Biochemist: Which surface of the target, thioredoxin, does this 87-residue minibinder cover?

The target sequence is: MESFKDVISSGQLVLVDFYATWCGPCKTMHPVLLELKQRLGEQIRILKIDVDKYQNTAAEYRIQSVPTLMLFRNGQMLWRQSGALPLNALLQQVQAHL

The starting binder is: MPSKAVLESLEREARKFAEEYGLDFEKVKEIFLKILKEPQEVELDDYVIEGVAFDREEDVAVTVTYGNLDSDGEIAHYIYLPKKPLQ

Backbone model:
Amino acid sequence: MESFKDVISSGQLVLVDFYATWCGPCKTMHPVLLELKQRLGEQIRILKIDVDKYQNTAAEYRIQSVPTLMLFRNGQMLWRQSGALPLNALLQQVQAHL
Amino acid sequence: MPSKAVLESLEREARKFAEEYGLDFEKVKEIFLKILKEPQEVELDDYVIEGVAFDREEDVAVTVTYGNLDSDGEIAHYIYLPKKPLQ
């Protein structure tokens, strides 16, 4: 099974959603990510990191609030933003890095 | 009650998922069917499958995350089950 580190180090564009189950605003990202993935298909890969379950990963990226979204390619962080985003804003960021 | 089209698509998607990850098809299908009714968090083999379904206008969208207890995170899998037969 691929690890988080393997996926973000690939040549694929990877969106990472750091979240927590206690986080109300994180729930608003579910339909946004569903639509994003449906529109972009194989052009985007999505990982989800529960910050309580994967505390070492959250600490490595200095996650101070949830949700936090990040884009990766080839092990490089291309973009990060704290807070929930509407679909149009997220899609613009992702499309800029395709 | 999921439509016949949704249930047929679910079975196909469960088979694809099971093949991709080397999992037992019947167990995956059972988990996916339960997700249609309520959110799930179920261990299968050495990994955890977490899923939730969203009833939308033209389909039922199912989000599934799958990973293990030793991984640094989980892979999100998005499944779209049309409510009408495919043409």

Structural biologist: It covers an exposed strand, the neighbouring helices and the N-terminus. The binder's fourth strand pairs with the target's backbone at Ile46 and Lys48, while its sheet lies over target Leu34. All structures and effects here come from computational prediction, not measurement.

Biochemist: Does the Thr63Glu mutant enhance binding to the target?

Structural biologist: Yes, predicted binding improves greatly. On the binder's third strand, threonine rests against target Leu34. Glutamate instead hydrogen-bonds to target His30 and forms a salt bridge with Lys48. Its reach and charge probably explain the gain, even though binder Tyr21 and Tyr47 lose contact with target Met1. This becomes the working design.

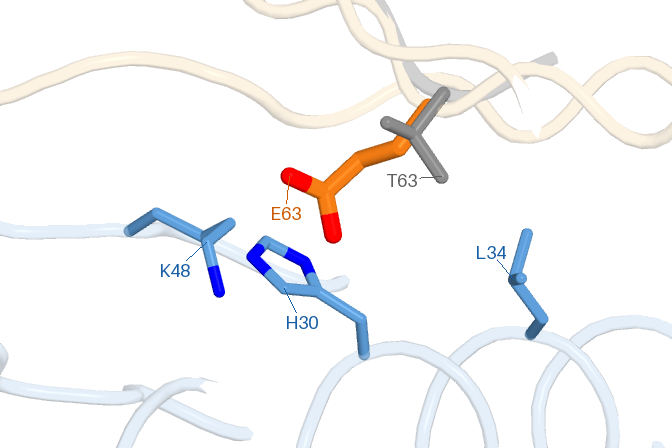
Thr63Glu, with the old side chain gray, the new one orange, and target His30, Leu34 and Lys48 blue. In every panel, a dashed line is a polar contact in that particular model; only those that persist from model to model count as bonds in the text.

Biochemist: Does binding survive Gly73Gln intact?

Structural biologist: No, it is predicted to weaken. This loop glycine only grazes target Phe4, Lys48, Ile49 and Tyr54. Glutamine lies against Phe4 and hydrogen-bonds to the backbone of target Glu2, but those contacts may come at the cost of straining the loop. Glycine stays.

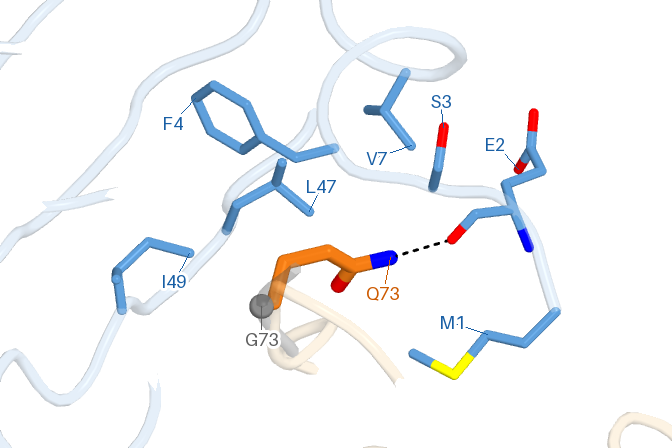
Gly73Gln near target Glu2, Phe4 and Ile49.

Biochemist: Is Ser71Gly worth making?

Structural biologist: Not for binding in this design; no change is expected. Either loop residue just brushes target Tyr54. Binder Tyr21 and Tyr47 regain target Met1, and binder Asp72 adds a hydrogen bond to target Thr57, while binder Thr65 leaves target Lys48. These shifts may cancel, and serine is retained.

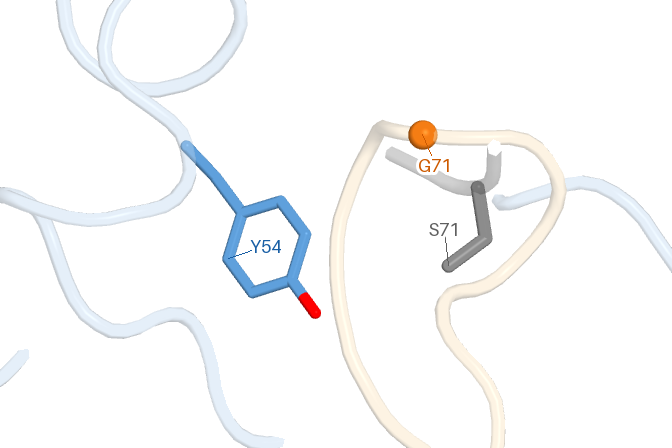
Ser71Gly beside target Tyr54.

Biochemist: Is the Tyr78Phe mutant a weaker or stronger partner?

Structural biologist: Neither, by prediction. Both rings sit on the fourth strand against target Leu33, Leu34, Lys37 and Ile46, suggesting that this largely nonpolar patch has little use for the hydroxyl. The working design keeps tyrosine.

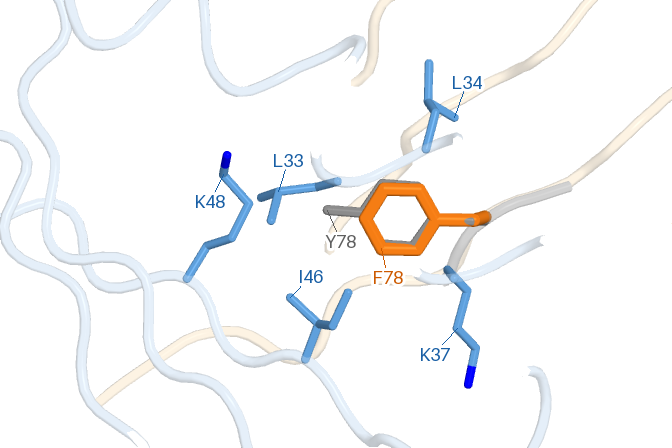
Tyr78Phe with target Leu33, Leu34, Lys37 and Ile46.

Biochemist: Does Tyr66Ile enhance binding?

Structural biologist: Yes, modelled binding improves. The third-strand tyrosine leans on target Met1, whereas isoleucine hardly reaches it, and binder Tyr47 recovers its contact there. A smaller, strand-favoring residue may let its neighbours settle, though the contacts alone don't establish that. Ile66 is carried forward.

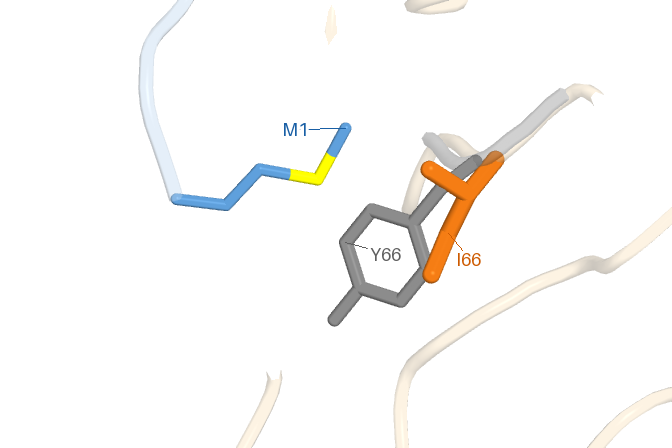
Tyr66Ile beside target Met1.

Biochemist: Does binding hold up with Asn68Arg?

Structural biologist: Yes, it is predicted to stay level. Arginine, on the third strand, lies against target Met1, which asparagine only skims, and binder Tyr21 also reaches Met1. The added contact brings no evident benefit, so asparagine remains.

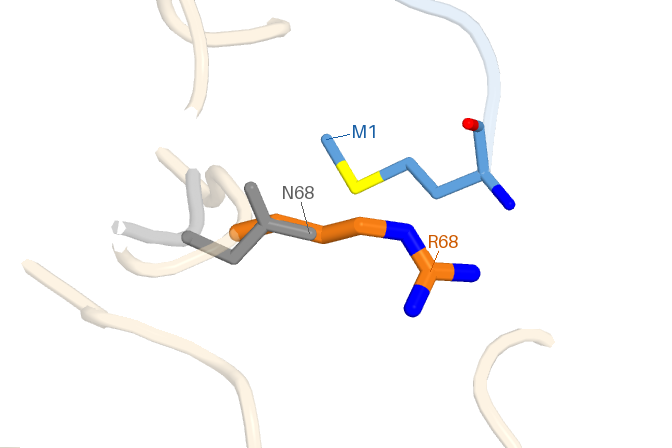
Asn68Arg beside target Met1.

Biochemist: I'm thinking about Ile66Met. Worth it?

Structural biologist: Not for binding, which is expected to be unchanged. Methionine makes fuller contact with target Met1 than isoleucine does, again suggesting that more packing there counts for little. Isoleucine stays.

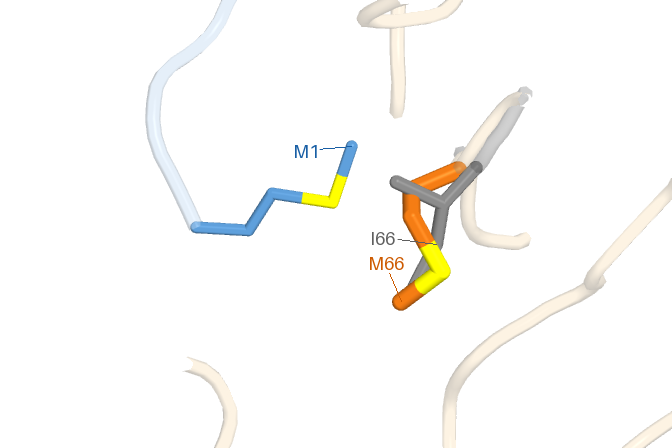
Ile66Met beside target Met1.

Biochemist: Does Ala61Ile make a weaker or stronger partner?

Structural biologist: Much weaker, the prediction says. Both residues contact target Leu34 from the third strand, but with isoleucine, binder Glu63 loses its salt bridge to target Lys48. The branched side chain probably crowds a spot sized for a methyl group and shifts the strand. Alanine is kept.

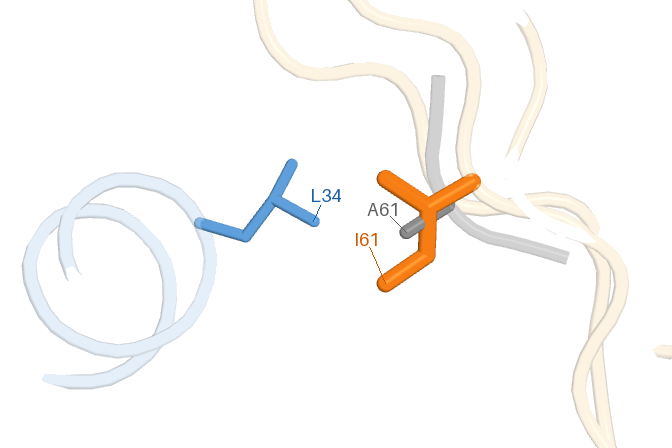
Ala61Ile against target Leu34.

Biochemist: Does the Glu50Leu mutant bind better?

Structural biologist: No, computed binding is unaltered. The second-strand glutamate forms a salt bridge with target Lys53, while leucine only grazes that lysine and target Tyr19. The bridge seems dispensable, perhaps because binder Glu41 and Glu74 also pair with Lys53. The mutation is not adopted.

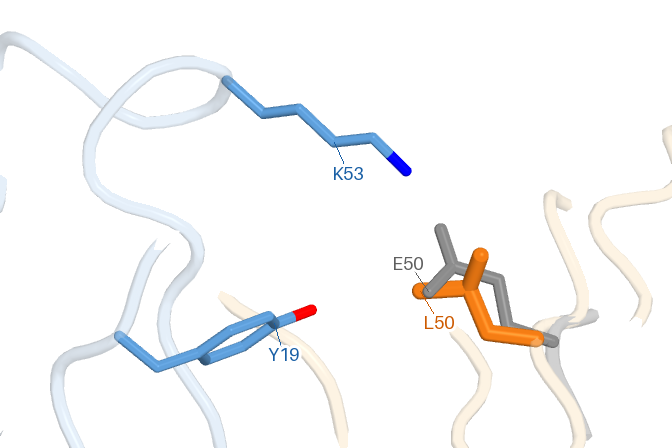
Glu50Leu near target Tyr19 and Lys53.

Biochemist: With Ile66 now in place, does binding survive Ser71Gly intact?

Structural biologist: Yes, and it is predicted to improve. Position 71 still only brushes target Tyr54, but binder Asp72 gains a hydrogen bond to the backbone of target Lys5, and binder Tyr21 meets target Met1. Glycine's flexibility may help the loop seat Asp72. The same mutation is neutral alongside Tyr66, so its value appears to depend on context. Gly71 joins the working design.

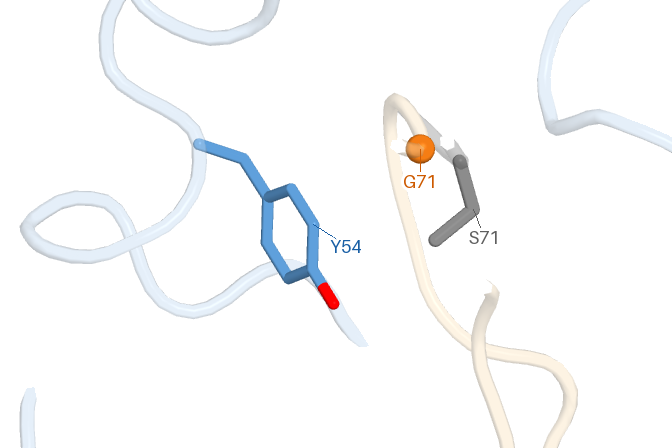
Ser71Gly beside target Tyr54.

Biochemist: Would Ile66Val be worthwhile?

Structural biologist: Not for binding; no difference is expected. In the current working design, isoleucine does rest on target Met1, and the shorter valine preserves that contact. Isoleucine remains.

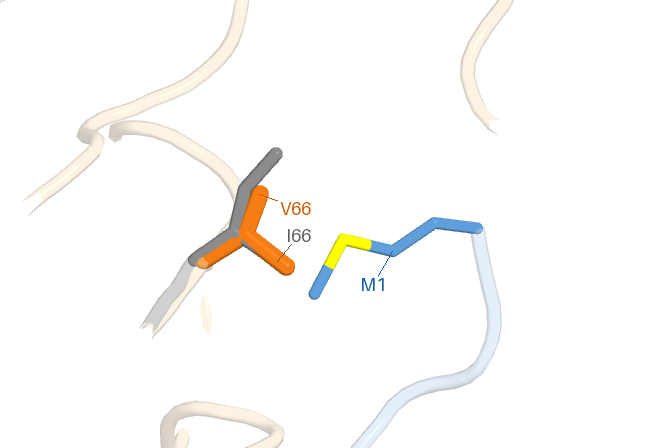
Ile66Val beside target Met1.

Biochemist: Is the Asp72His mutant weaker or stronger?

Structural biologist: Weaker, it appears from the prediction. The loop aspartate hydrogen-bonds to the backbone of target Phe4 and Lys5. Histidine loses those bonds, though it still contacts Phe4 and keeps the backbone bond to target Thr57. Binder Glu74 also loses its bridge to target Lys53, and binder Ile75 leaves target Met1. A small carboxylate probably suits the backbone amides at the start of this target helix better, so aspartate stays.

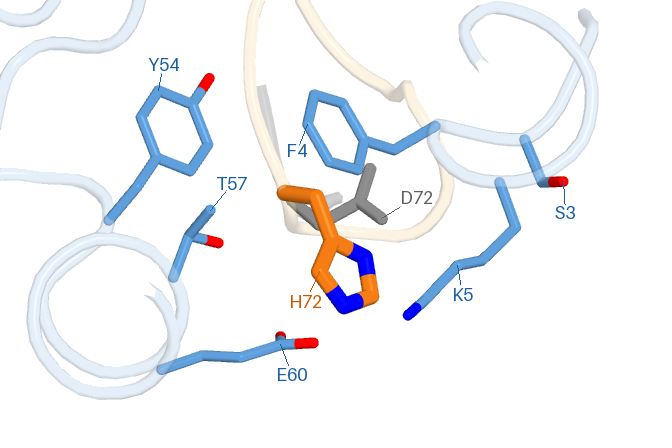
Asp72His among target Phe4, Lys5 and Thr57.

Biochemist: Does Glu74Asp enhance binding?

Structural biologist: No, predicted binding is about the same. The shorter acid preserves the fourth strand's backbone pairing with target Lys48, the salt bridge to Lys53, and the hydrogen bond and packing with Tyr54. Binder Glu41 loses its own bridge to Lys53 at no apparent cost. Glu74 is retained.

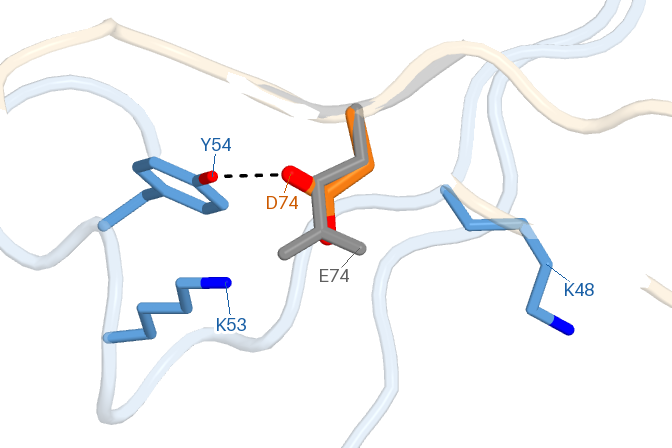
Glu74Asp with target Lys48, Lys53 and Tyr54.

Biochemist: Does binding come through Gly73Val intact?

Structural biologist: No, modelled binding weakens. Where glycine makes only glancing contact, valine presses on target Ser3, Phe4, Leu47 and Ile49. However, binder Asp72 loses its bond to target Lys5, and binder Glu63 and Ile66 lose packing on target Lys48 and Met1, respectively. The side chain seems to unsettle its surroundings, and glycine stays.

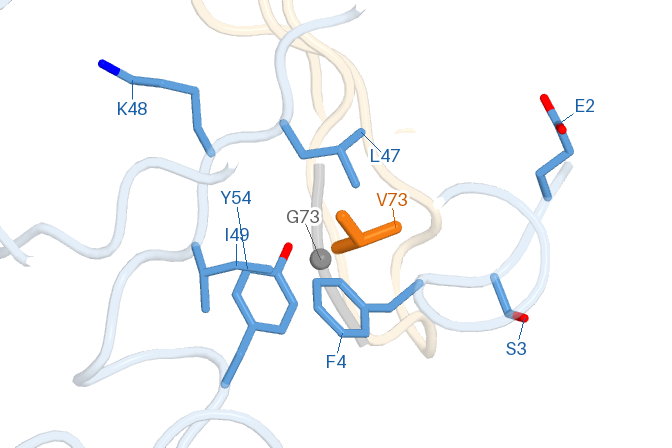
Gly73Val among target Ser3, Phe4, Leu47 and Ile49.

Biochemist: What about Gly73Gln in the current working design? Worth it?

Structural biologist: Probably not; binding is predicted to fall sharply. Glutamine again reaches target Phe4 and the Glu2 backbone, but now it also costs binder Asp72 its bond to target Lys5, which may explain the larger penalty. The mutation is set aside.

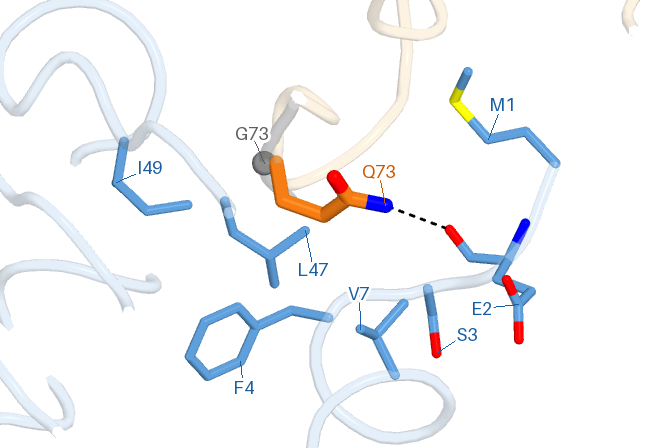
Gly73Gln near target Glu2, Ser3 and Phe4.

Biochemist: And is Asn68Arg a weaker or stronger partner in this background?

Structural biologist: Apparently neither, as computed. This time asparagine rests on target Met1, while arginine only skims Met1 and target Tyr54. The contact pattern reverses with the same outcome, so it probably matters little. Asparagine stays.

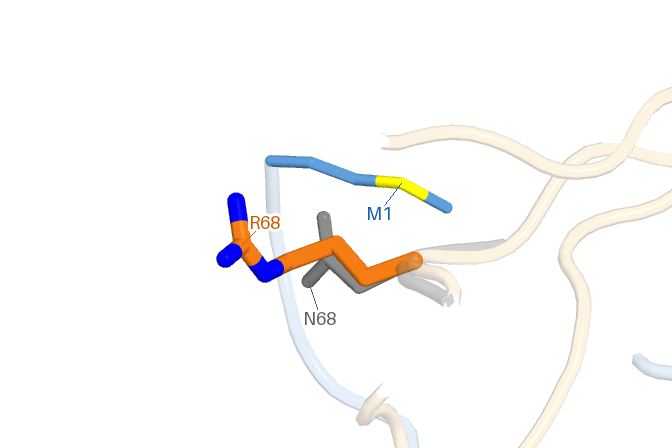
Asn68Arg near target Met1.

Biochemist: Does the Gly73Ala mutant enhance binding?

Structural biologist: No, it reduces predicted binding. Alanine firms up glycine's slight contact with target Phe4, but binder Asp72 loses its bond to target Lys5, and binder Glu63 its packing on target Lys48. Even a methyl group is unfavorable, suggesting that the loop needs glycine's small size or backbone freedom. Glycine is kept.

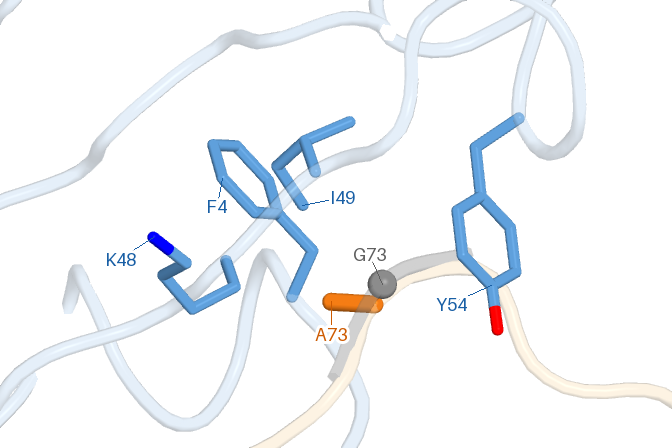
Gly73Ala among target Phe4, Lys48, Ile49 and Tyr54.

Biochemist: Does binding survive Tyr47Ile?

Structural biologist: Yes, it is predicted to remain intact, with no gain. Either second-strand residue contacts target Met1, so the ring seems unnecessary, although binder Ile75 loses touch with Met1 in the mutant. Tyrosine remains.

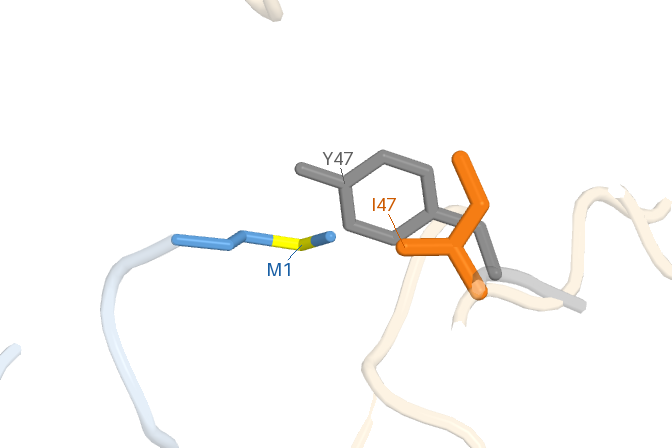
Tyr47Ile beside target Met1.

Biochemist: Is Glu41Lys worth considering?

Structural biologist: Not for binding; no change is expected. The first-strand glutamate bridges to target Lys53, whereas lysine makes no lasting contact with the target. As with binder Glu50, the other acids probably suffice. Glutamate stays.

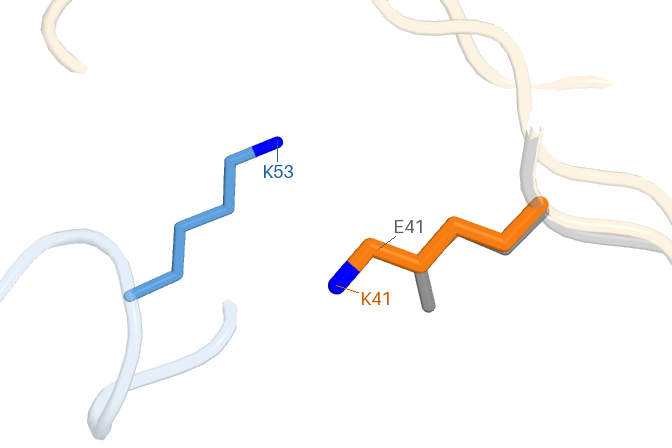
Glu41Lys near target Lys53.

Biochemist: Which design comes out best overall?

Structural biologist: The Thr63Glu/Tyr66Ile/Ser71Gly mutant. It is predicted to bind far better than the start, with a confidently modelled interface.

Its sequence is: MPSKAVLESLEREARKFAEEYGLDFEKVKEIFLKILKEPQEVELDDYVIEGVAFDREEDVAVEVTIGNLDGDGEIAHYIYLPKKPLQ

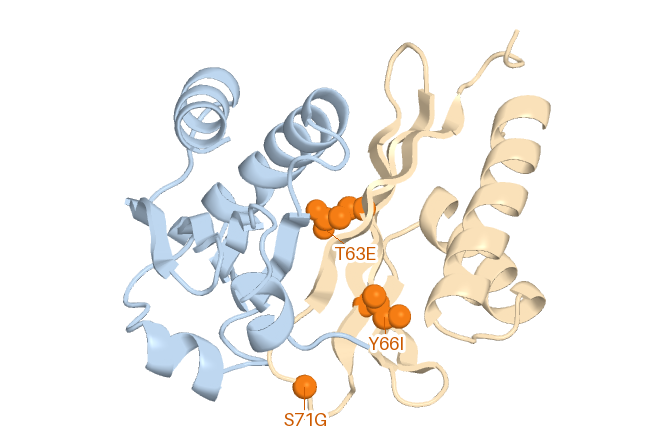
The final complex, with the target pale blue, the binder pale orange, and Thr63Glu/Tyr66Ile/Ser71Gly as orange spheres.

Biochemist: So what does this target want from a binder?

Structural biologist: The predictions favor a strand that pairs with target Ile46 and Lys48, here through binder Ala76 and Glu74, with acids placed nearby. Binder Glu63 serves target His30 and Lys48, binder Asp72 meets the backbone of target Phe4 and Lys5, and either glutamate or aspartate at binder position 74 engages target Lys53 and Tyr54.

Around target Leu34, they favor a small residue at binder position 61 and accept tyrosine or phenylalanine at 78. Binder Phe54, Arg56 and Tyr80 also contact that helix, though no mutant tests them. In the binder's loop they favor glycine at 73, and at 71 once Ile66 is present. At 66, isoleucine does better than tyrosine, and valine or methionine does about as well as isoleucine.

Extra packing on target Met1 offers little predicted benefit, and binder Glu41 and Glu50 are individually replaceable. The changes to avoid are bulk at 61, histidine in place of Asp72, and a side chain at 73, even one that adds contacts of its own.